# A nanobody against a bacterial Nudix hydrolase domain

Target, a bacterial Nudix hydrolase domain-containing protein: MFTVIVKGLIVKDKKALTLKRHENQAYGAGFWELVGGKIQEGESLEEGLIREICEETGLRTTLTRLLYATTNYSSTLGSVIILVYLCQPESMAVSLSHEHMDYRWATLSQLRELIAPGIQEDLDRYGALDIDELKIP

Starting nanobody: EVQLVESGGGLVQAGGSLRLFCAASGFTSDDTNDAWLRQAPGKRREWVALIRSDGRTGYADSVKDRFTISRDNAKNTVSLQMNSLKPEDTAIYFCARELDVFNWLWGQGTQVTVSS

Predicted complex (target, then binder):
Amino acid sequence: MFTVIVKGLIVKDKKALTLKRHENQAYGAGFWELVGGKIQEGESLEEGLIREICEETGLRTTLTRLLYATTNYSSTLGSVIILVYLCQPESMAVSLSHEHMDYRWATLSQLRELIAPGIQEDLDRYGALDIDELKIP
Amino acid sequence: EVQLVESGGGLVQAGGSLRLFCAASGFTSDDTNDAWLRQAPGKRREWVALIRSDGRTGYADSVKDRFTISRDNAKNTVSLQMNSLKPEDTAIYFCARELDVFNWLWGQGTQVTVSS
Repeated sequence: MFTVIVKGLIVKDKKALTLKRHENQAYGAGFWELVGGKIQEGESLEEGLIREICEETGLRTTLTRLLYATTNYSSTLGSVIILVYLCQPESMAVSLSHEHMDYRWATLSQLRELIAPGIQEDLDRYGALDIDELKIP
Repeated sequence: EVQLVESGGGLVQAGGSLRLFCAASGFTSDDTNDAWLRQAPGKRREWVALIRSDGRTGYADSVKDRFTISRDNAKNTVSLQMNSLKPEDTAIYFCARELDVFNWLWGQGTQVTVSS
């Protein structure tokens, strides 16, 4: 059985939104991630991602397109399918939930420094950051 | 509780080799993703190598074909073999383990210095 996780690469003004997990958690300390989470039964992928983005950041977004899908594994969730969408927000005013302690609208260079190794390897493998929305003119 | 401890760092001449080790304790699982990162003085932290739970590996372009990541699940260790070292490989090297999806823990790091 696969758990389905949807993630958003939210881009505005050539910057991508990344979130820092709360330091009190044993896992994920010191790494930043993309917003998203598990879909719920009865949700479409798009519905689930829009809900997760709003819950975690307060942002209203539209999904532009799927960037990639991949697999992962975790001891708690087992087999996982991860889908990453390019998203456009209505504003850049973030209101974080308690699950995250910080956020950043990061340039491409900053994003590559902050995000976790598995996310970096996936983004590189699928060419997900080679998109017009992040190109600096 | 979960801990990652790096070792094997040191001073080496350019062209030489080092092998780094990362010992994990507290949490054991055959199905983790593990990585090495590095941070040079005055520079941003960058990923170096990744080994996934299924054994697939990935490398940053700057180290591809010179570095090899491996994992010994029986000893709960992760290694980084670094060959053909260059002065620009000088950095603090950190190991990291994904204990749950998107949740990574990392160690304190070990210094590698490559002299010209």

The site spanned the target's strands around I5, K7, N72 to S74 and I82, its loops at Y27 to F31 and S75 to T76, and a helical stretch from P117 to R125. The nanobody's CDR3 lay against the strands and loops, CDR1 met N72 and Y73, and CDR2 faced the helix, with framework residues covering target F31 and P117.

All structures and binding effects here came from computation, and none was measured. Residues are numbered sequentially along each chain, not by an antibody scheme. Every swap was in the binder, and each mutant was made from and compared with the best design so far.

## CDR3 and the target's S74 to T76 segment

The mutant combining N33R in CDR1 with D100Y in CDR3 was far less likely to bind, by the model. N33 had hydrogen-bonded to target N72, and D100 to target S74 and T76. Bulky replacements may have disrupted these short polar links, but the mutant could not be placed reliably enough to tell.

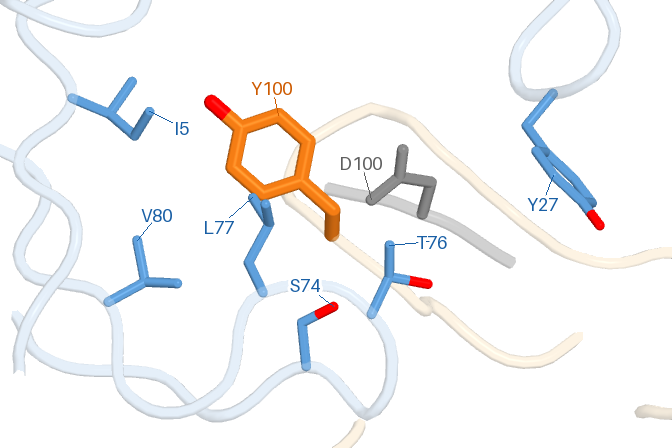
D100Y near target S74, T76 and L77, with the old side chain gray, the new one orange and target residues blue. In every panel, a dashed line is a polar contact in that particular model; only those that persist from model to model count as bonds in the text.

R52L in CDR2 with L99F in CDR3 also made binding far less likely in the model, leaving the complex uncertain. R52 had formed salt bridges with target E121 and D122 and a hydrogen bond to the backbone of G118, none of which a leucine side chain can make. L99 had only grazed target S75, so losing the arginine seemed the likelier cause.

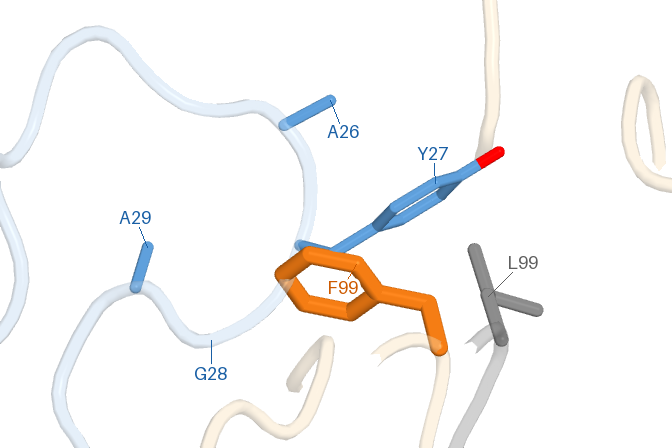
L99F laid onto the earlier design's pose, near target Y27, G28 and A29.

With S29D in CDR1 and D100V, predicted binding became less likely. D29 brushed target S75, where serine had made no lasting contact. V100 still rested against target T76 but lost the hydrogen bonds to it and S74. That loss may have outweighed new contacts from binder R52 to target N72 and from binder F102 to target E33.

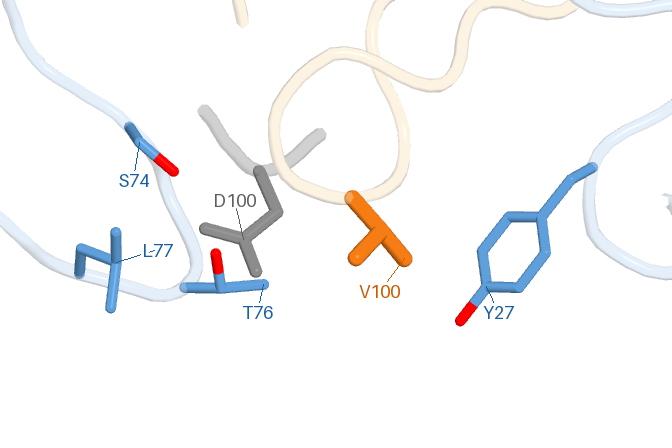
D100V beside target S74, T76 and L77.

D100R and W104Y, both in CDR3, gave a mutant the model judged less likely to bind. Y104 kept the tryptophan's contacts with target F31, A116 and P117. R100, however, gave up the aspartate's hydrogen bonds and brought a positive charge close to target R21, a plausible source of repulsion.

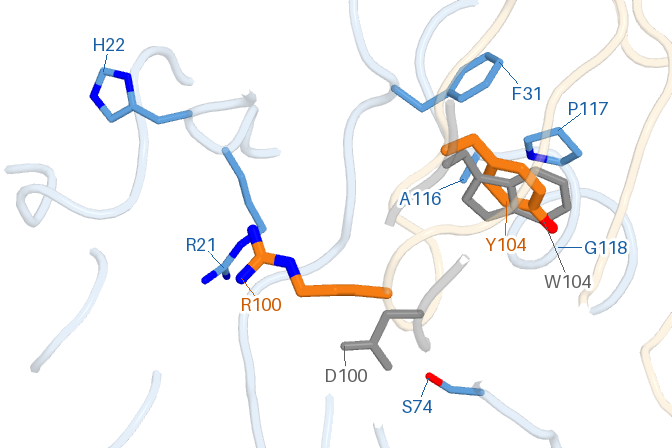
W104Y and D100R among target R21, F31, S74, A116 and P117.

## CDR2 and the target's helix around E121

Pairing A35L in CDR1 with R56W in CDR2 made binding far less likely, by the model, and no dependable arrangement emerged. A35 had sat against target P117, where leucine may not have had room. R56 had been near the like charge of target R125, but any benefit from removing that repulsion did not show.

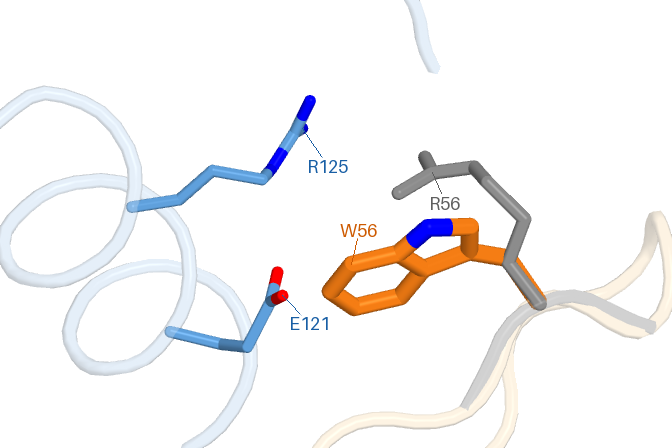
R56W laid onto the earlier design's pose, near target E121 and R125.

The mutant with L50N in CDR2 and F102Y in CDR3 was predicted to be far less likely to bind. L50 had leaned on target E121, and F102 on target I5, K7, I82 and I119. Both swaps put polar groups into packing positions, which could be costly without hydrogen-bond partners, though the modelled complex was too uncertain to confirm this.

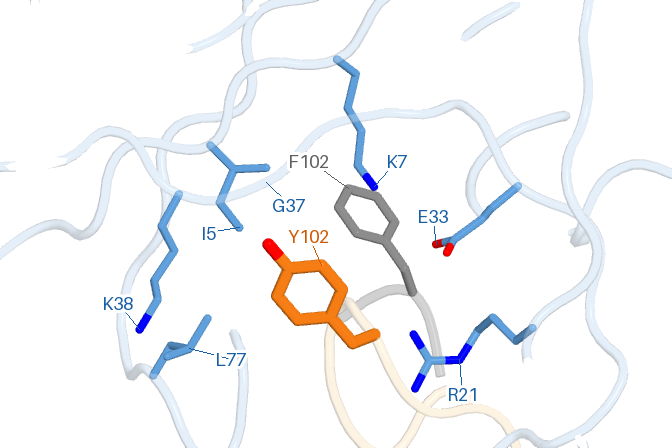
F102Y among target I5, K7, R21 and E33.

For L50A with R56K, the modelled likelihood of binding fell sharply, again without a trustworthy placement. Alanine would offer target E121 much less surface than leucine, while lysine kept a positive charge at the position near target R125. Lost packing was a reasonable explanation, but the swaps were not separated.

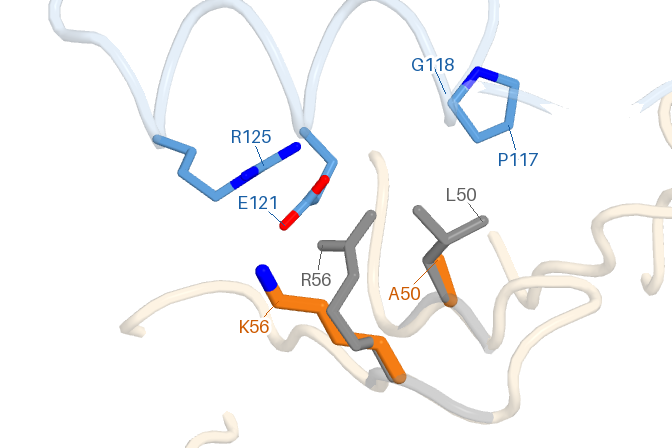
R56K and L50A laid onto the earlier design's pose, near target P117, E121 and R125.

S53H and G58A, both in CDR2, made the nanobody more likely to bind, by the model. Serine had scarcely reached target Y73, whereas histidine lay against it, and alanine turned a glancing contact with target E121 into packing. Binder L105 also gained contact with target Y27. The added bulk apparently filled spare room, and this mutant became the best design so far.

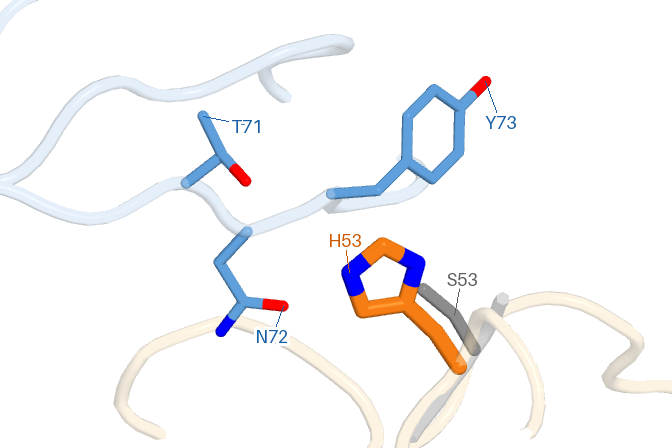
S53H beside target T71, N72 and Y73.

R56Q with E98R in CDR3 was far less likely to bind in the model, which could not settle on a complex. In the updated design, R56 formed a salt bridge with target E121 and lay along R125, and neutral glutamine could not keep that bridge. E98 had been only lightly touching target N72, but reversing its charge may also have mattered.

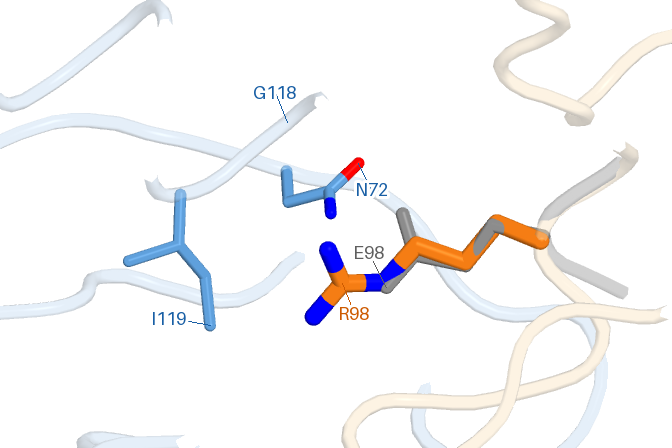
E98R laid onto the earlier design's pose, near target N72, G118 and I119.

The CDR2 pair L50F and R52K lowered the predicted likelihood of binding. F50 spread across target P117, G118 and E121. K52 kept the salt bridge to target D122 but lost the one to E121 and the hydrogen bond to the G118 backbone, and binder D31 left target Y73. Charge alone seemed a poor substitute for arginine's branched tip, which can engage several partners.

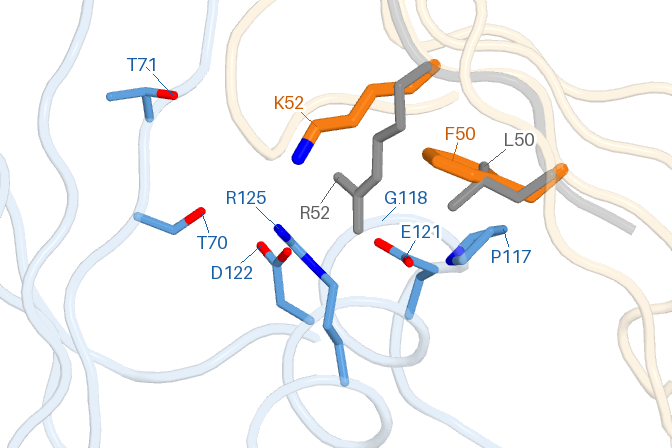
R52K and L50F facing target P117, G118, E121, D122 and R125.

## CDR3 and the target's strands

D100P with F102I made binding far less likely, by the model. Proline lost the hydrogen bonds to target S74 and T76 and merely skimmed that loop. Isoleucine only brushed target I5, R21 and E33, where phenylalanine had pressed against I5 and K7. Binder W47 and L105 also lost contacts, with target Q120 and Y27 respectively, suggesting a wider loosening.

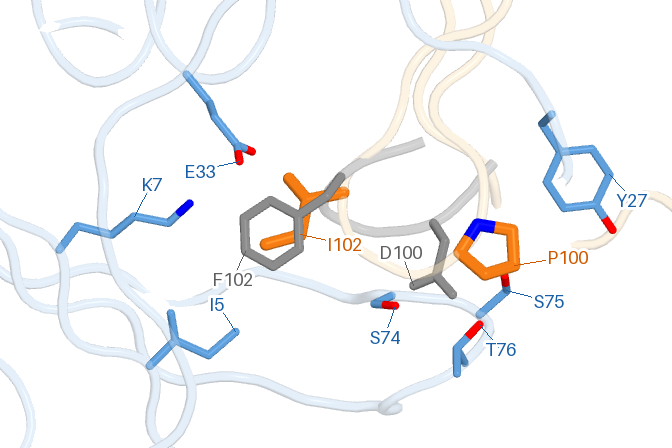
F102I and D100P near target I5, K7, S74, S75 and T76.

Changing the same positions through D100Y and F102L likewise gave a mutant predicted to be far less likely to bind. Its placement was unreliable, so new contacts could not be read. It lacked both the carboxylate that bonded to target S74 and T76 and the flat ring that covered target I5 and K7, and either loss could have contributed.

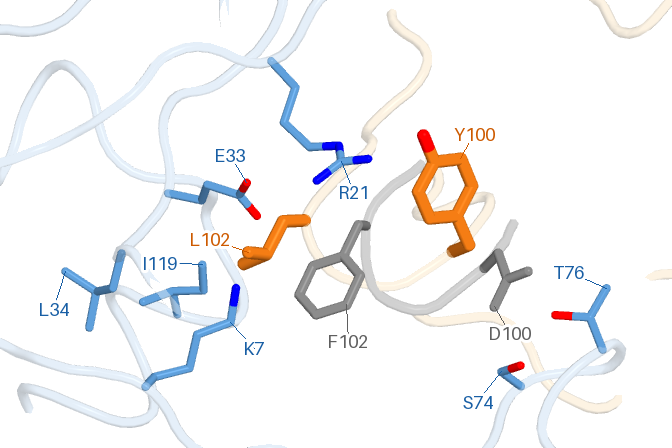
F102L and D100Y laid onto the earlier design's pose, near target K7, E33, S74 and T76.

The mutant carrying D31R in CDR1 and V101L in CDR3 was more likely to bind, by the model. V101 had been only loosely in touch with the strands, whereas the longer leucine settled against target I5, N72 and V80. R31 stayed against target Y73 and was later seen hydrogen-bonding to it. Either swap could have helped, and both were carried forward.

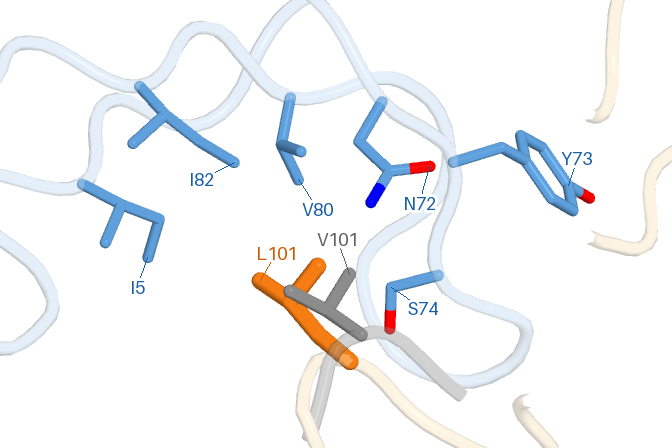
V101L among target I5, N72, V80 and I82.

L99V and N103V in CDR3 raised the modelled likelihood of binding and gave a new best design so far. V103 nestled against target E23, where asparagine no longer had a stable contact. V99 only grazed target S75, losing the backbone hydrogen bond that L99 had by then formed. The new packing may have outweighed that loss, or the branched side chains may have suited the loop's shape.

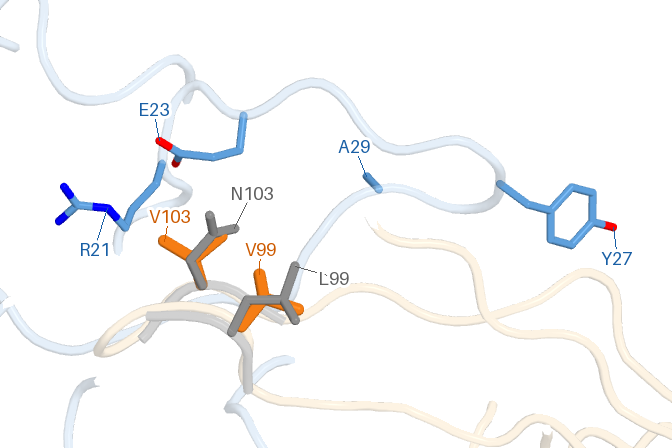
L99V and N103V near target R21, E23, Y27 and A29.

## CDR1 and the edge at target Y73

S29T with L50R was far less likely to bind, according to the model. T29 lost serine's faint contact with target Y73. R50 lay against target E121 without forming a salt bridge, while binder R52 lost its bonds to target E121 and G118, and binder E98 its hydrogen bond to target N72. A second arginine probably disturbed R52, and extra CDR3 packing against target T76 and I119 did not compensate.

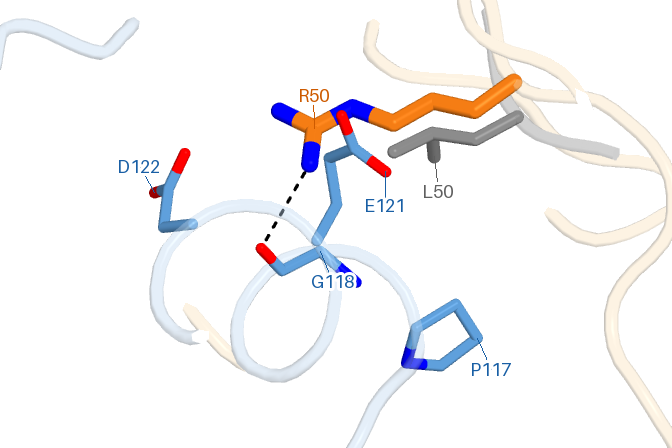
L50R beside target P117, G118, E121 and D122.

R31G with F102L left predicted binding less likely. Glycine gave up the arginine's hydrogen bond and close contact with target Y73. L102 met target I119 instead of I5, K7 and I82, and binder E98 lost its hydrogen bond to target N72. Both smaller residues appeared to leave useful surface uncovered.

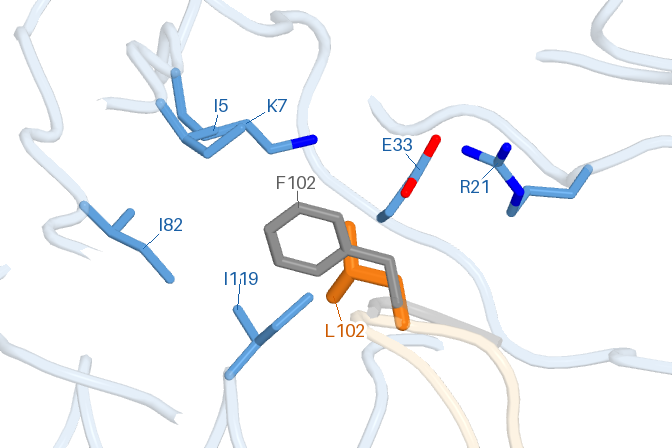
F102L among target I5, K7, I82 and I119.

With S29L and R31K, the nanobody was about as likely to bind as before, by the model, and the swaps were not kept. L29 found no lasting partner, where serine had just reached target Y73. K31 still lay against Y73 without the hydrogen bond, suggesting that the packing mattered more than that bond.

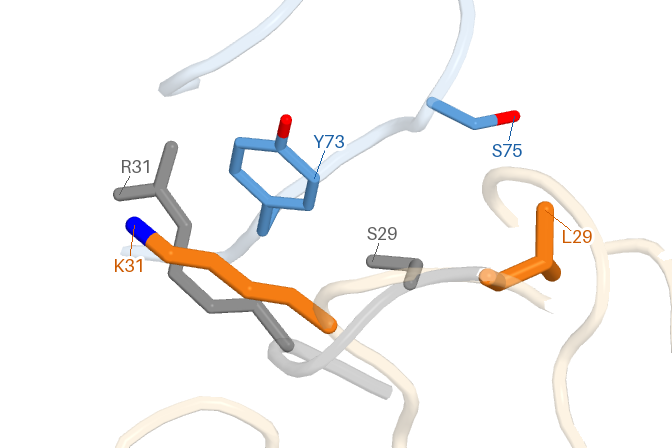
R31K and S29L near target Y73 and S75.

## The assembled interface

The best design overall carried D31R, S53H, G58A, L99V, V101L and N103V. By the model it was far more likely to bind than the starting nanobody, and its interface was predicted with confidence.

Final nanobody: EVQLVESGGGLVQAGGSLRLFCAASGFTSDRTNDAWLRQAPGKRREWVALIRHDGRTAYADSVKDRFTISRDNAKNTVSLQMNSLKPEDTAIYFCAREVDLFVWLWGQGTQVTVSS

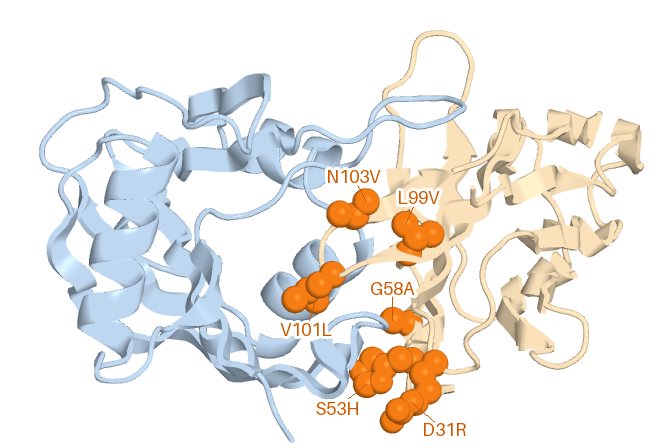
The final complex, with the target pale blue, the binder pale orange and side chains that differ from the start shown as orange spheres.

## What the target wants from a binder

Because swaps came in pairs, each preference is an inference. On the target's strands, the predictions favored hydrophobic packing from binder L101 and F102 around I5, V80 and I82, with binder D100 accepting hydrogen bonds from target S74 and T76. Every mutant that replaced D100 or F102 fared worse. Binder N33 and E98 supplied polar partners for target N72.

At the target's helix, the predictions favored binder R52 bridging E121 and D122, supported by leucine at 50, arginine at 56 and alanine at 58. Binder A35, L37, W47, W104 and W106 covered the surface around target F31 and P117. At the edges, histidine at 53 and arginine or lysine at 31 suited target Y73, and valine at 103 suited target E23.

The predictions favored modest additions where contact was loose, with the established bonds left intact. They argued against arginine at binder position 50 or 100, against smaller or more polar residues at 102, and against giving up R52.